# Designing a minibinder against a bacterial DUF5615 protein

How does a small protein hold on to a surface that is part exposed backbone, part oil and part charge? Backbone wants hydrogen-bond partners, hydrophobic side chains want shelter from water, and charges want their opposites. That is the problem posed by our target, a bacterial DUF5615 domain-containing protein. All the structures and binding effects we will discuss come from computation, with none measured at the bench.

Here is the target: MRQNNTLATDFIVISETLNRVIRIEYQKYLYERNLKDDDYKFKEYRDSSDGKEVLNDIHTIVKSKILTKFSIIGKTFQKSDIETFLSVDSLDFSDKAILSLCKESNCILLTNDKDFAESDIEILTSHPVLLKNNE

And here is our starting binder, 77 residues long: NKKGKFVYIAQLRSLLKMSKKGSVKVFSKILDAIEEAFEEAQEEQKKLGSKKKDVAKLFAKFLEKRLKKLNKELKKQ

The binder has one strand and three helices. Its strand runs between two target strands, pairing with Asn4, Thr6 and Ala8 on one side and Ile108 and Leu110 on the other. Binder Tyr8 sits in a largely hydrophobic pocket lined by target Val13, Ile73, Ile98 and Cys102.

Each candidate makes two replacements in the binder and is compared with the parent sequence, meaning the best design so far.

## 1. Ser14 to Ala, Gln45 to Val

Once this variant is adopted, the binder is predicted to bind the target as before. Ser14, in the first helix, only grazes target Asn112, and Gln45, in the second, only grazes target Arg2. Their replacements brush target Leu131 and Gln3 just as lightly, so there seems little to win or lose. We keep the parent sequence.

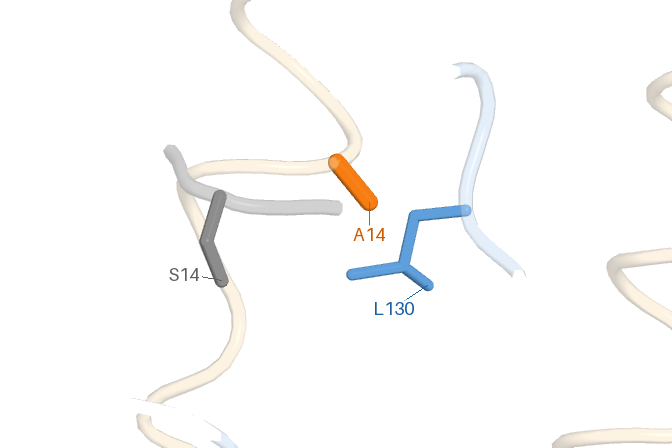
Ser14 to Ala near target Leu130, with the old binder laid onto the new pose; in these close-ups the old side chain is gray, the new one orange and target residues blue. Only one of the repeated predictions is pictured each time, with dashes for its possible hydrogen bonds; only those that persist from model to model count as bonds in the text.

## 2. Ile9 to Phe, Gln45 to His

This pair is predicted to be favorable for binding. Ile9, on the strand, rested against target Phe70 and Leu110. Phe9 instead enters the pocket, meeting target Val13, Ile73, Ile98, Leu101 and Cys102, and its backbone pairs with target Ile108 and Leu110.

Notice that this was binder Tyr8's job: the strand has slipped by one residue. A ring without a hydroxyl plausibly suits this oily hollow, though His45 also settles against target Gln3 and may share the credit. Both replacements enter the parent sequence.

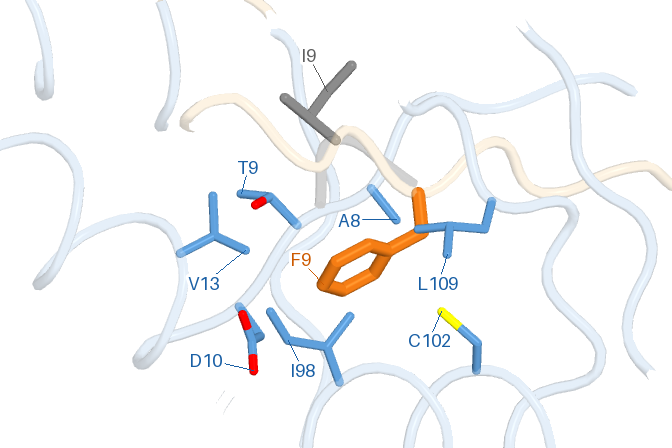
Ile9 to Phe among target Val13, Ile98, Cys102 and Leu109.

## 3. Phe38 to Met, Glu64 to Ser

The computed verdict on binding is steady. Phe38, in the second helix, covers target Asn5, Thr6 and Leu7, whereas the slimmer Met38 makes only glancing contact. In the third helix, Ser64 stays against target Ser126, as the glutamate did, and adds a hydrogen bond to its backbone. A loss and a gain may be cancelling. The parent sequence stands.

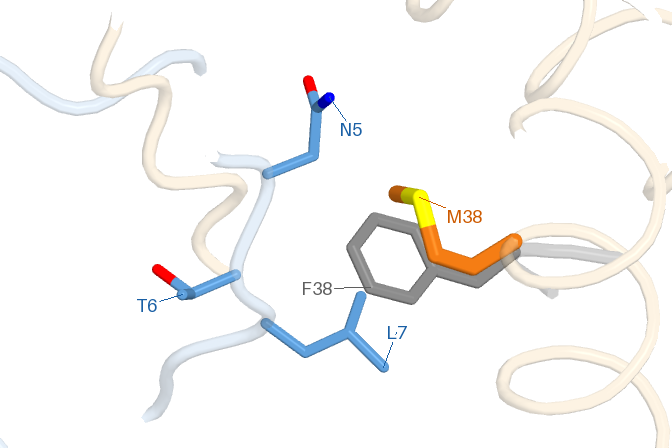
Phe38 to Met beside target Asn5, Thr6 and Leu7.

## 4. Leu31 to Tyr, Phe59 to Trp

Introducing these replacements is predicted to lower binding sharply. Tyr31, in the second helix, keeps leucine's contacts with target Lys65 and Ile66 and reaches Phe70 too. Trp59, in the third, meets target Leu7 and Leu110 just as phenylalanine did.

But the pose shifts, and the start of the binder's strand changes partners. We can infer that one or both larger rings crowd an already filled space. We discard the candidate.

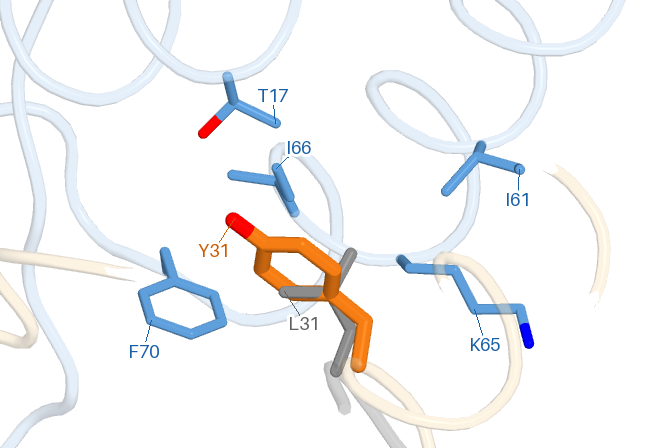
Leu31 to Tyr near target Lys65, Ile66 and Phe70.

## 5. Phe9 to Leu, Ser23 to Gly

The predicted outcome is no real change in binding. That is surprising, because Leu9 gives up the pocket and merely skims target Ala8, Thr9, Val13 and Leu110. Position 23, in the second helix, stays at the fringe near target Glu25 as either serine or glycine.

The contacts do not explain this tolerance. The glycine may compensate, or the ring may be dispensable in some settings. Neither replacement is kept.

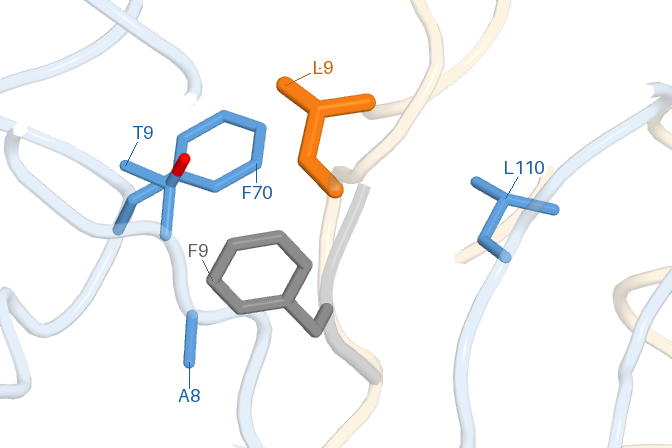
Phe9 to Leu near target Ala8, Thr9, Phe70 and Leu110, with the old binder laid onto the new pose.

## 6. Gln11 to Asp, Arg13 to Pro

With this variant adopted, modelled binding is about what it was, although the pose moves. Asp11, in the loop after the strand, loses glutamine's backbone pairing with target Leu110 but hydrogen-bonds to target Thr111 and Asn112.

In the first helix, Pro13 abandons arginine's salt bridges to target Glu16, Asp92 and Asp95, while its backbone bonds to target Arg20. The new polar contacts perhaps offset the old ones. We stay with the parent sequence.

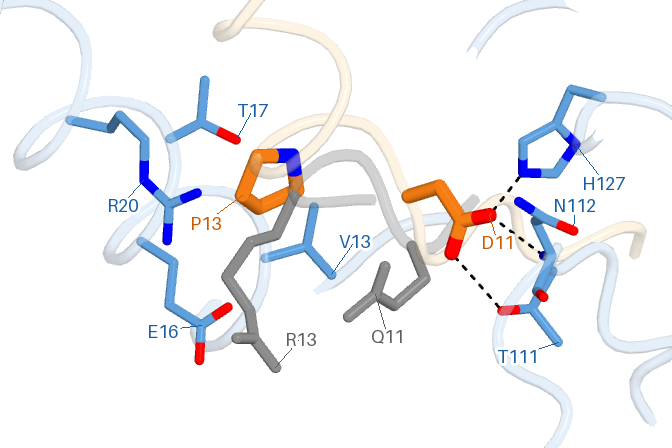
Gln11 to Asp and Arg13 to Pro, with target Glu16, Arg20, Thr111 and Asn112.

## 7. Phe9 to Asn, Glu64 to Leu

These replacements are computed to be unfavorable for binding. Asn9 loses the pocket and the backbone bonds to target Ile108 and Leu110, while Leu64 retains glutamate's contact with target Ser126.

Leucine at position 9 also left the pocket, so vacancy alone cannot explain the result. A polar amide may suit these greasy surroundings less well, or Leu64 may carry its own cost. The candidate is dropped.

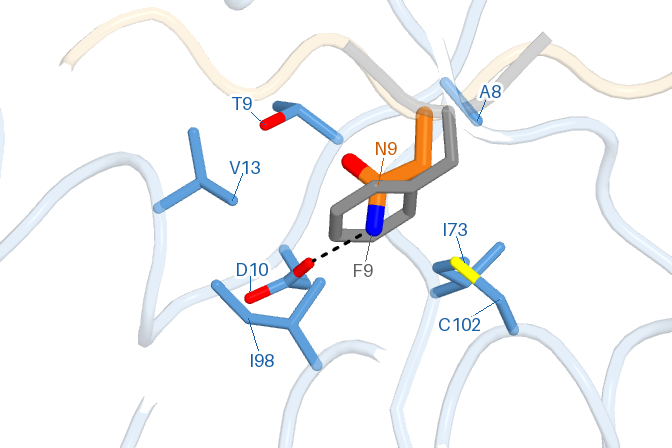
Phe9 to Asn, with target Val13, Ile73, Ile98 and Cys102.

## 8. Lys17 to Leu, Asn71 to Asp

Our predicted verdict here is that binding holds steady. Lys17, in the first helix, lies at the edge of target Arg20, and leucine removes that like charge without finding a partner. Position 71, in the third helix, has no lasting target contact either way. Both seem too peripheral to matter, and the parent sequence is unchanged.

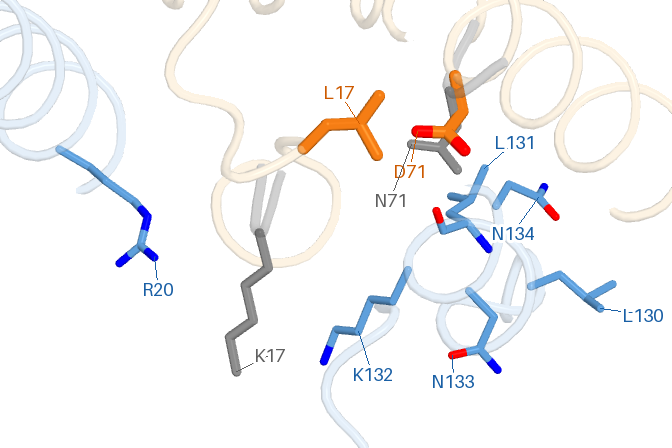
Lys17 to Leu and Asn71 to Asp, with target Arg20 and Leu130 through Asn134.

## 9. Val7 to Glu, Ser23 to Gly

Introducing this pair is expected to raise binding. On the strand, Glu7 keeps valine's backbone bond to target Ile108 and its contact with target Cys107, and extends to target Ala8. Binder Phe9 now touches that alanine too, and binder Gln11 gains a hydrogen bond to target Thr111.

Glutamate forms no salt bridge here, but its longer, polar-tipped chain may help settle the strand's alignment. Gly23 remains marginal to the interface, yet we cannot exclude a contribution. Both are carried into the parent sequence.

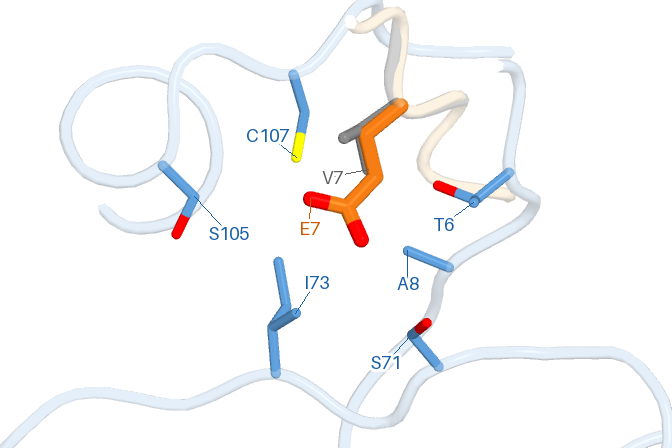
Val7 to Glu, with target Ala8, Ser71, Ser105 and Cys107.

## 10. Tyr8 to Thr, Gln11 to Val

The modelled outcome is a loss of binding. Since the strand slipped, binder Tyr8 has lain against target Asn5, Ile108 and Leu124, hydrogen-bonding to Asn5. Thr8 loses that packing and switches its backbone pairing from target Thr6 and Ala8 to Ile108.

Val11 forfeits all of glutamine's contacts, including hydrogen bonds to target Asp95 and Thr111, and the pose shifts. Two anchors appear to go at once, so we keep neither replacement.

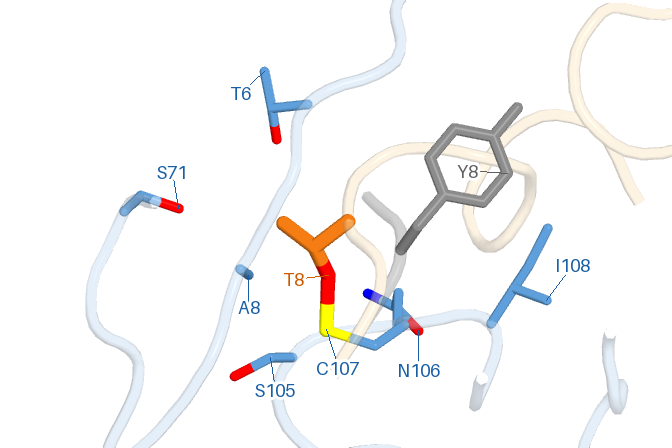
Tyr8 to Thr near target Thr6, Ala8, Cys107 and Ile108.

## 11. Lys2 to Thr, Ala60 to Tyr

Once these replacements are in place, the binder is predicted to hold the target more loosely. Position 2, in the opening loop, makes no stable contact before or after. Tyr60, in the third helix, keeps alanine's contact with target Leu124 and adds Leu131, while binder Phe9 loses touch with target Ala8.

The bulky ring may nudge the binder, but the contacts offer no clear cause. The parent sequence stays.

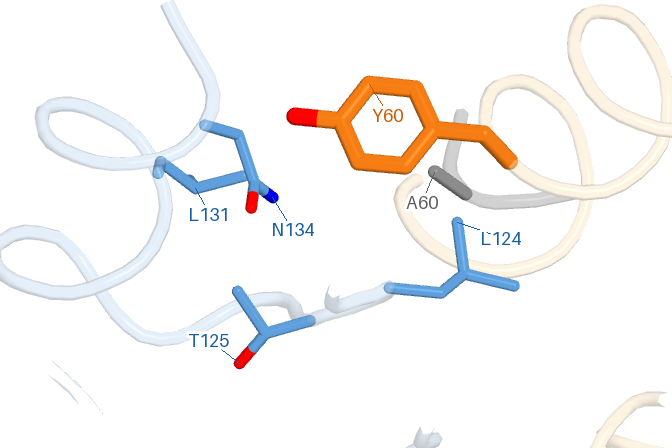
Ala60 to Tyr beside target Leu124 and Leu131.

## 12. Asn1 to Gln, Tyr8 to Leu

This combination is predicted to be unfavorable for binding. The binder's first residue stays clear of the target in both forms, which makes position 8 the likelier cause. Leu8 preserves the backbone pairing and touches target Leu7 and Ile108, but loses target Leu124 and the hydrogen bond to Asn5. Hydrophobicity alone apparently cannot replace tyrosine's reach and hydroxyl. We set the candidate aside.

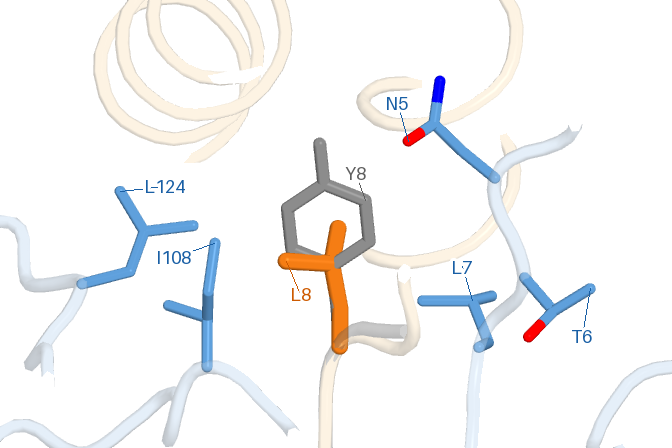
Tyr8 to Leu among target Asn5, Leu7, Ile108 and Leu124.

## 13. Gly4 to Pro, Gln11 to Phe

The computed verdict is that binding worsens. Gly4 begins the strand with a backbone bond to target Asn4, and proline, rigid and lacking an amide hydrogen, loses it. Phe11 keeps the pairing with target Leu110 and lies against target Ile98, Thr111 and Phe116, but cannot reproduce glutamine's side-chain hydrogen bonds. The added packing seems not to repay these losses, and neither replacement is retained.

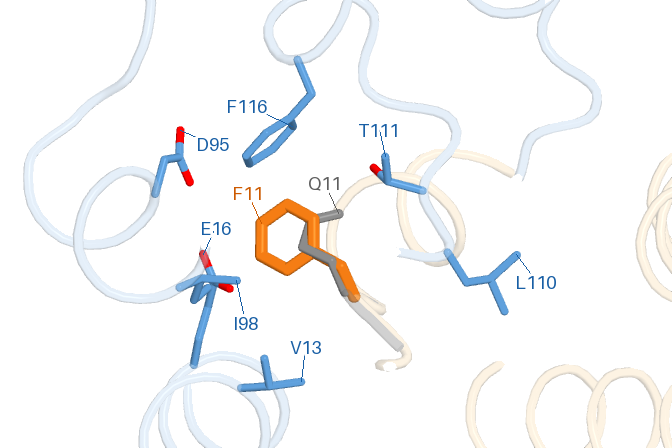
Gln11 to Phe, with target Asp95, Ile98, Thr111 and Phe116.

## 14. Tyr8 to Pro, Gln11 to Ile

Introducing these two is expected to lower binding by a large margin. Pro8 loses the backbone pairing with target Thr6 and Ala8 and ends up against target Phe70. Ile11 touches target Leu110, Thr111 and Asn112 without any of glutamine's hydrogen bonds.

The pose shifts, with binder Lys5 now pairing to target Ile108. A proline in mid-strand probably breaks the hydrogen-bond ladder, though Ile11 may add to the damage. We keep the parent sequence.

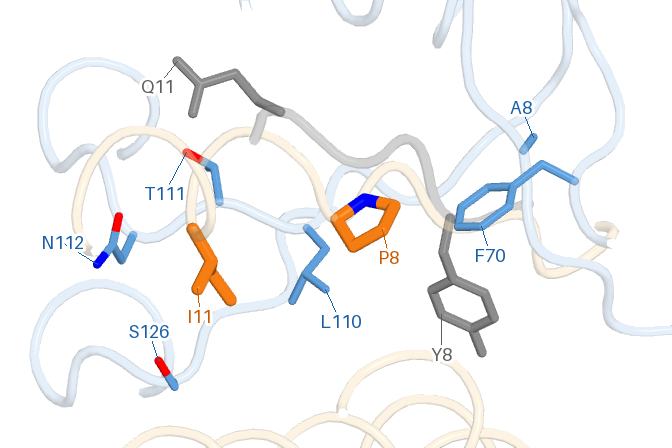
Tyr8 to Pro and Gln11 to Ile near target Ala8, Phe70, Leu110 and Thr111, with the old binder laid onto the new pose.

## 15. Glu7 to Val, Phe9 to Val

The predicted outcome is weaker binding. Val7 pairs with target Thr6 and Ala8 instead of Ile108, and Val9 leaves the pocket for target Phe70 and Leu110. We have seen these contacts before: the strand has slid back to its starting alignment. That suggests positions 7 and 9 together help choose how it lines up. The candidate is not kept.

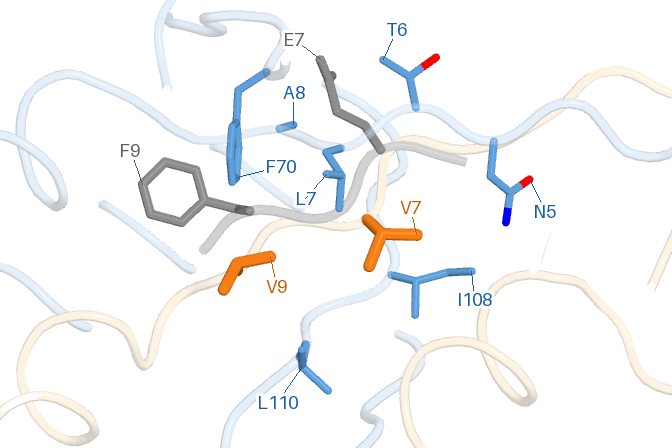
Glu7 to Val and Phe9 to Val near target Thr6, Ala8, Phe70 and Leu110, with the old binder laid onto the new pose.

## 16. Phe6 to Leu, Tyr8 to Ser

With this variant, the modelled binder grips the target more loosely. Both strand positions keep their backbone bonds, and Leu6 trades contact with target Gln3 for Ile108. Ser8, however, is too short to reach tyrosine's partners, target Asn5, Ile108 and Leu124. Backbone pairing seems to need side-chain support here. The parent sequence stands.

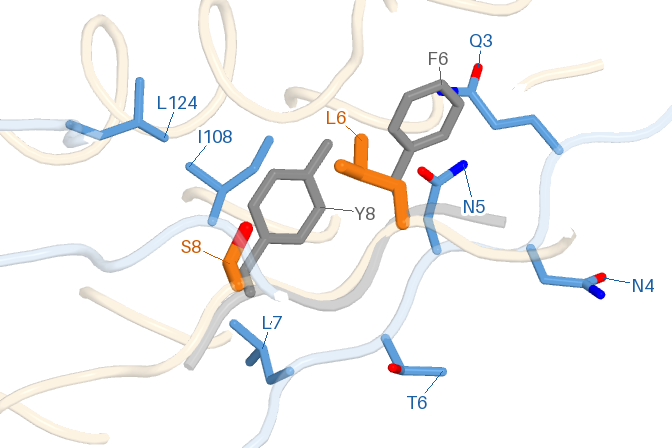
Phe6 to Leu and Tyr8 to Ser, with target Gln3, Asn5, Ile108 and Leu124.

## 17. Leu31 to Tyr, Glu35 to Trp

This pair in the second helix is computed to be unfavorable for binding. Tyr31 again reaches target Phe70, this time losing Lys65. Trp35 lies against target Leu7 and Lys69 but sacrifices glutamate's salt bridge to that lysine. Crowding and lost charge pairing are both plausible causes, and Tyr31 has now appeared in two weaker candidates. We keep neither replacement.

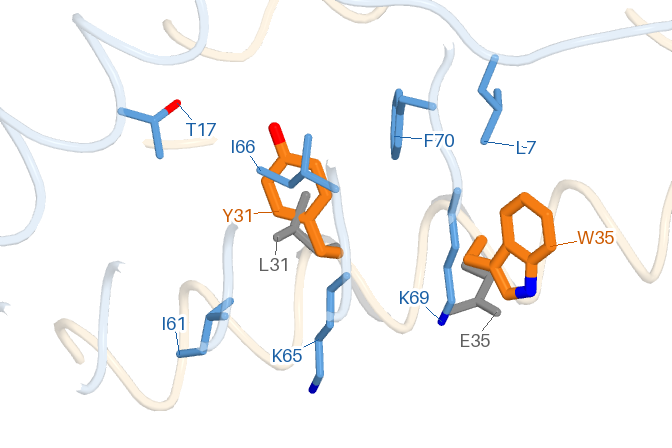
Leu31 to Tyr and Glu35 to Trp, with target Leu7, Ile66, Lys69 and Phe70.

## 18. Ala10 to Pro, Glu64 to Arg

By prediction, the verdict is worsened binding. Ala10 closes the strand with backbone hydrogen bonds to target Ala8 and Thr9. Pro10 loses both and leans on target Phe70 and Leu110 instead. Arg64 reverses a charge but still touches target Ser126. The broken backbone bonds are the more evident explanation, and we retain the parent sequence.

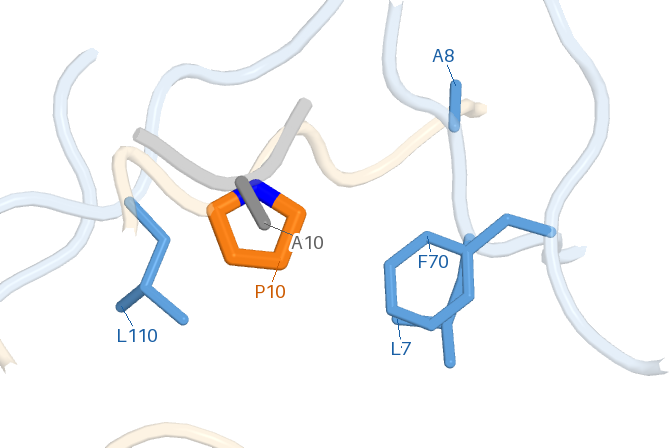
Ala10 to Pro near target Leu7, Ala8, Phe70 and Leu110.

## What this target wants

The best design overall is candidate 9, carrying Val7 to Glu, Ile9 to Phe, Ser23 to Gly and Gln45 to His. It is predicted to bind better than the starting design, with a confidently modelled interface.

Here is its sequence: NKKGKFEYFAQLRSLLKMSKKGGVKVFSKILDAIEEAFEEAQEEHKKLGSKKKDVAKLFAKFLEKRLKKLNKELKKQ

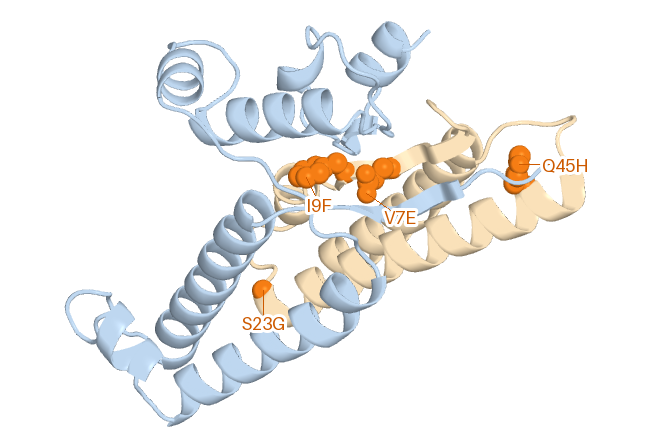
The whole final complex, with the target pale blue, the binder pale orange and the side chains that differ from the start as orange spheres.

The predictions favor, above all, an unbroken strand from binder positions 4 to 10, paired with target strands on both sides. They favor Phe9 in the hydrophobic pocket, although leucine was tolerated alongside Gly23. Beside it they favor Glu7, and a long, hydrogen-bonding aromatic at position 8 to span target Asn5, Ile108 and Leu124. Position 11 appears to want a polar side chain that can bond to target Thr111.

On the helices, the favored design sets binder Phe27, Leu31 and Phe59 against hydrophobic target surfaces, while binder Asp32 and Glu35 answer target Lys65 and Lys69. Binder Arg13's salt bridges appear more negotiable.

The predictions discourage proline in the strand, smaller residues at position 8, hydrophobic ones at 11, and extra bulk at 31, 35, 59 or 60. Because every replacement came with a partner, treat these single-position preferences as inferences.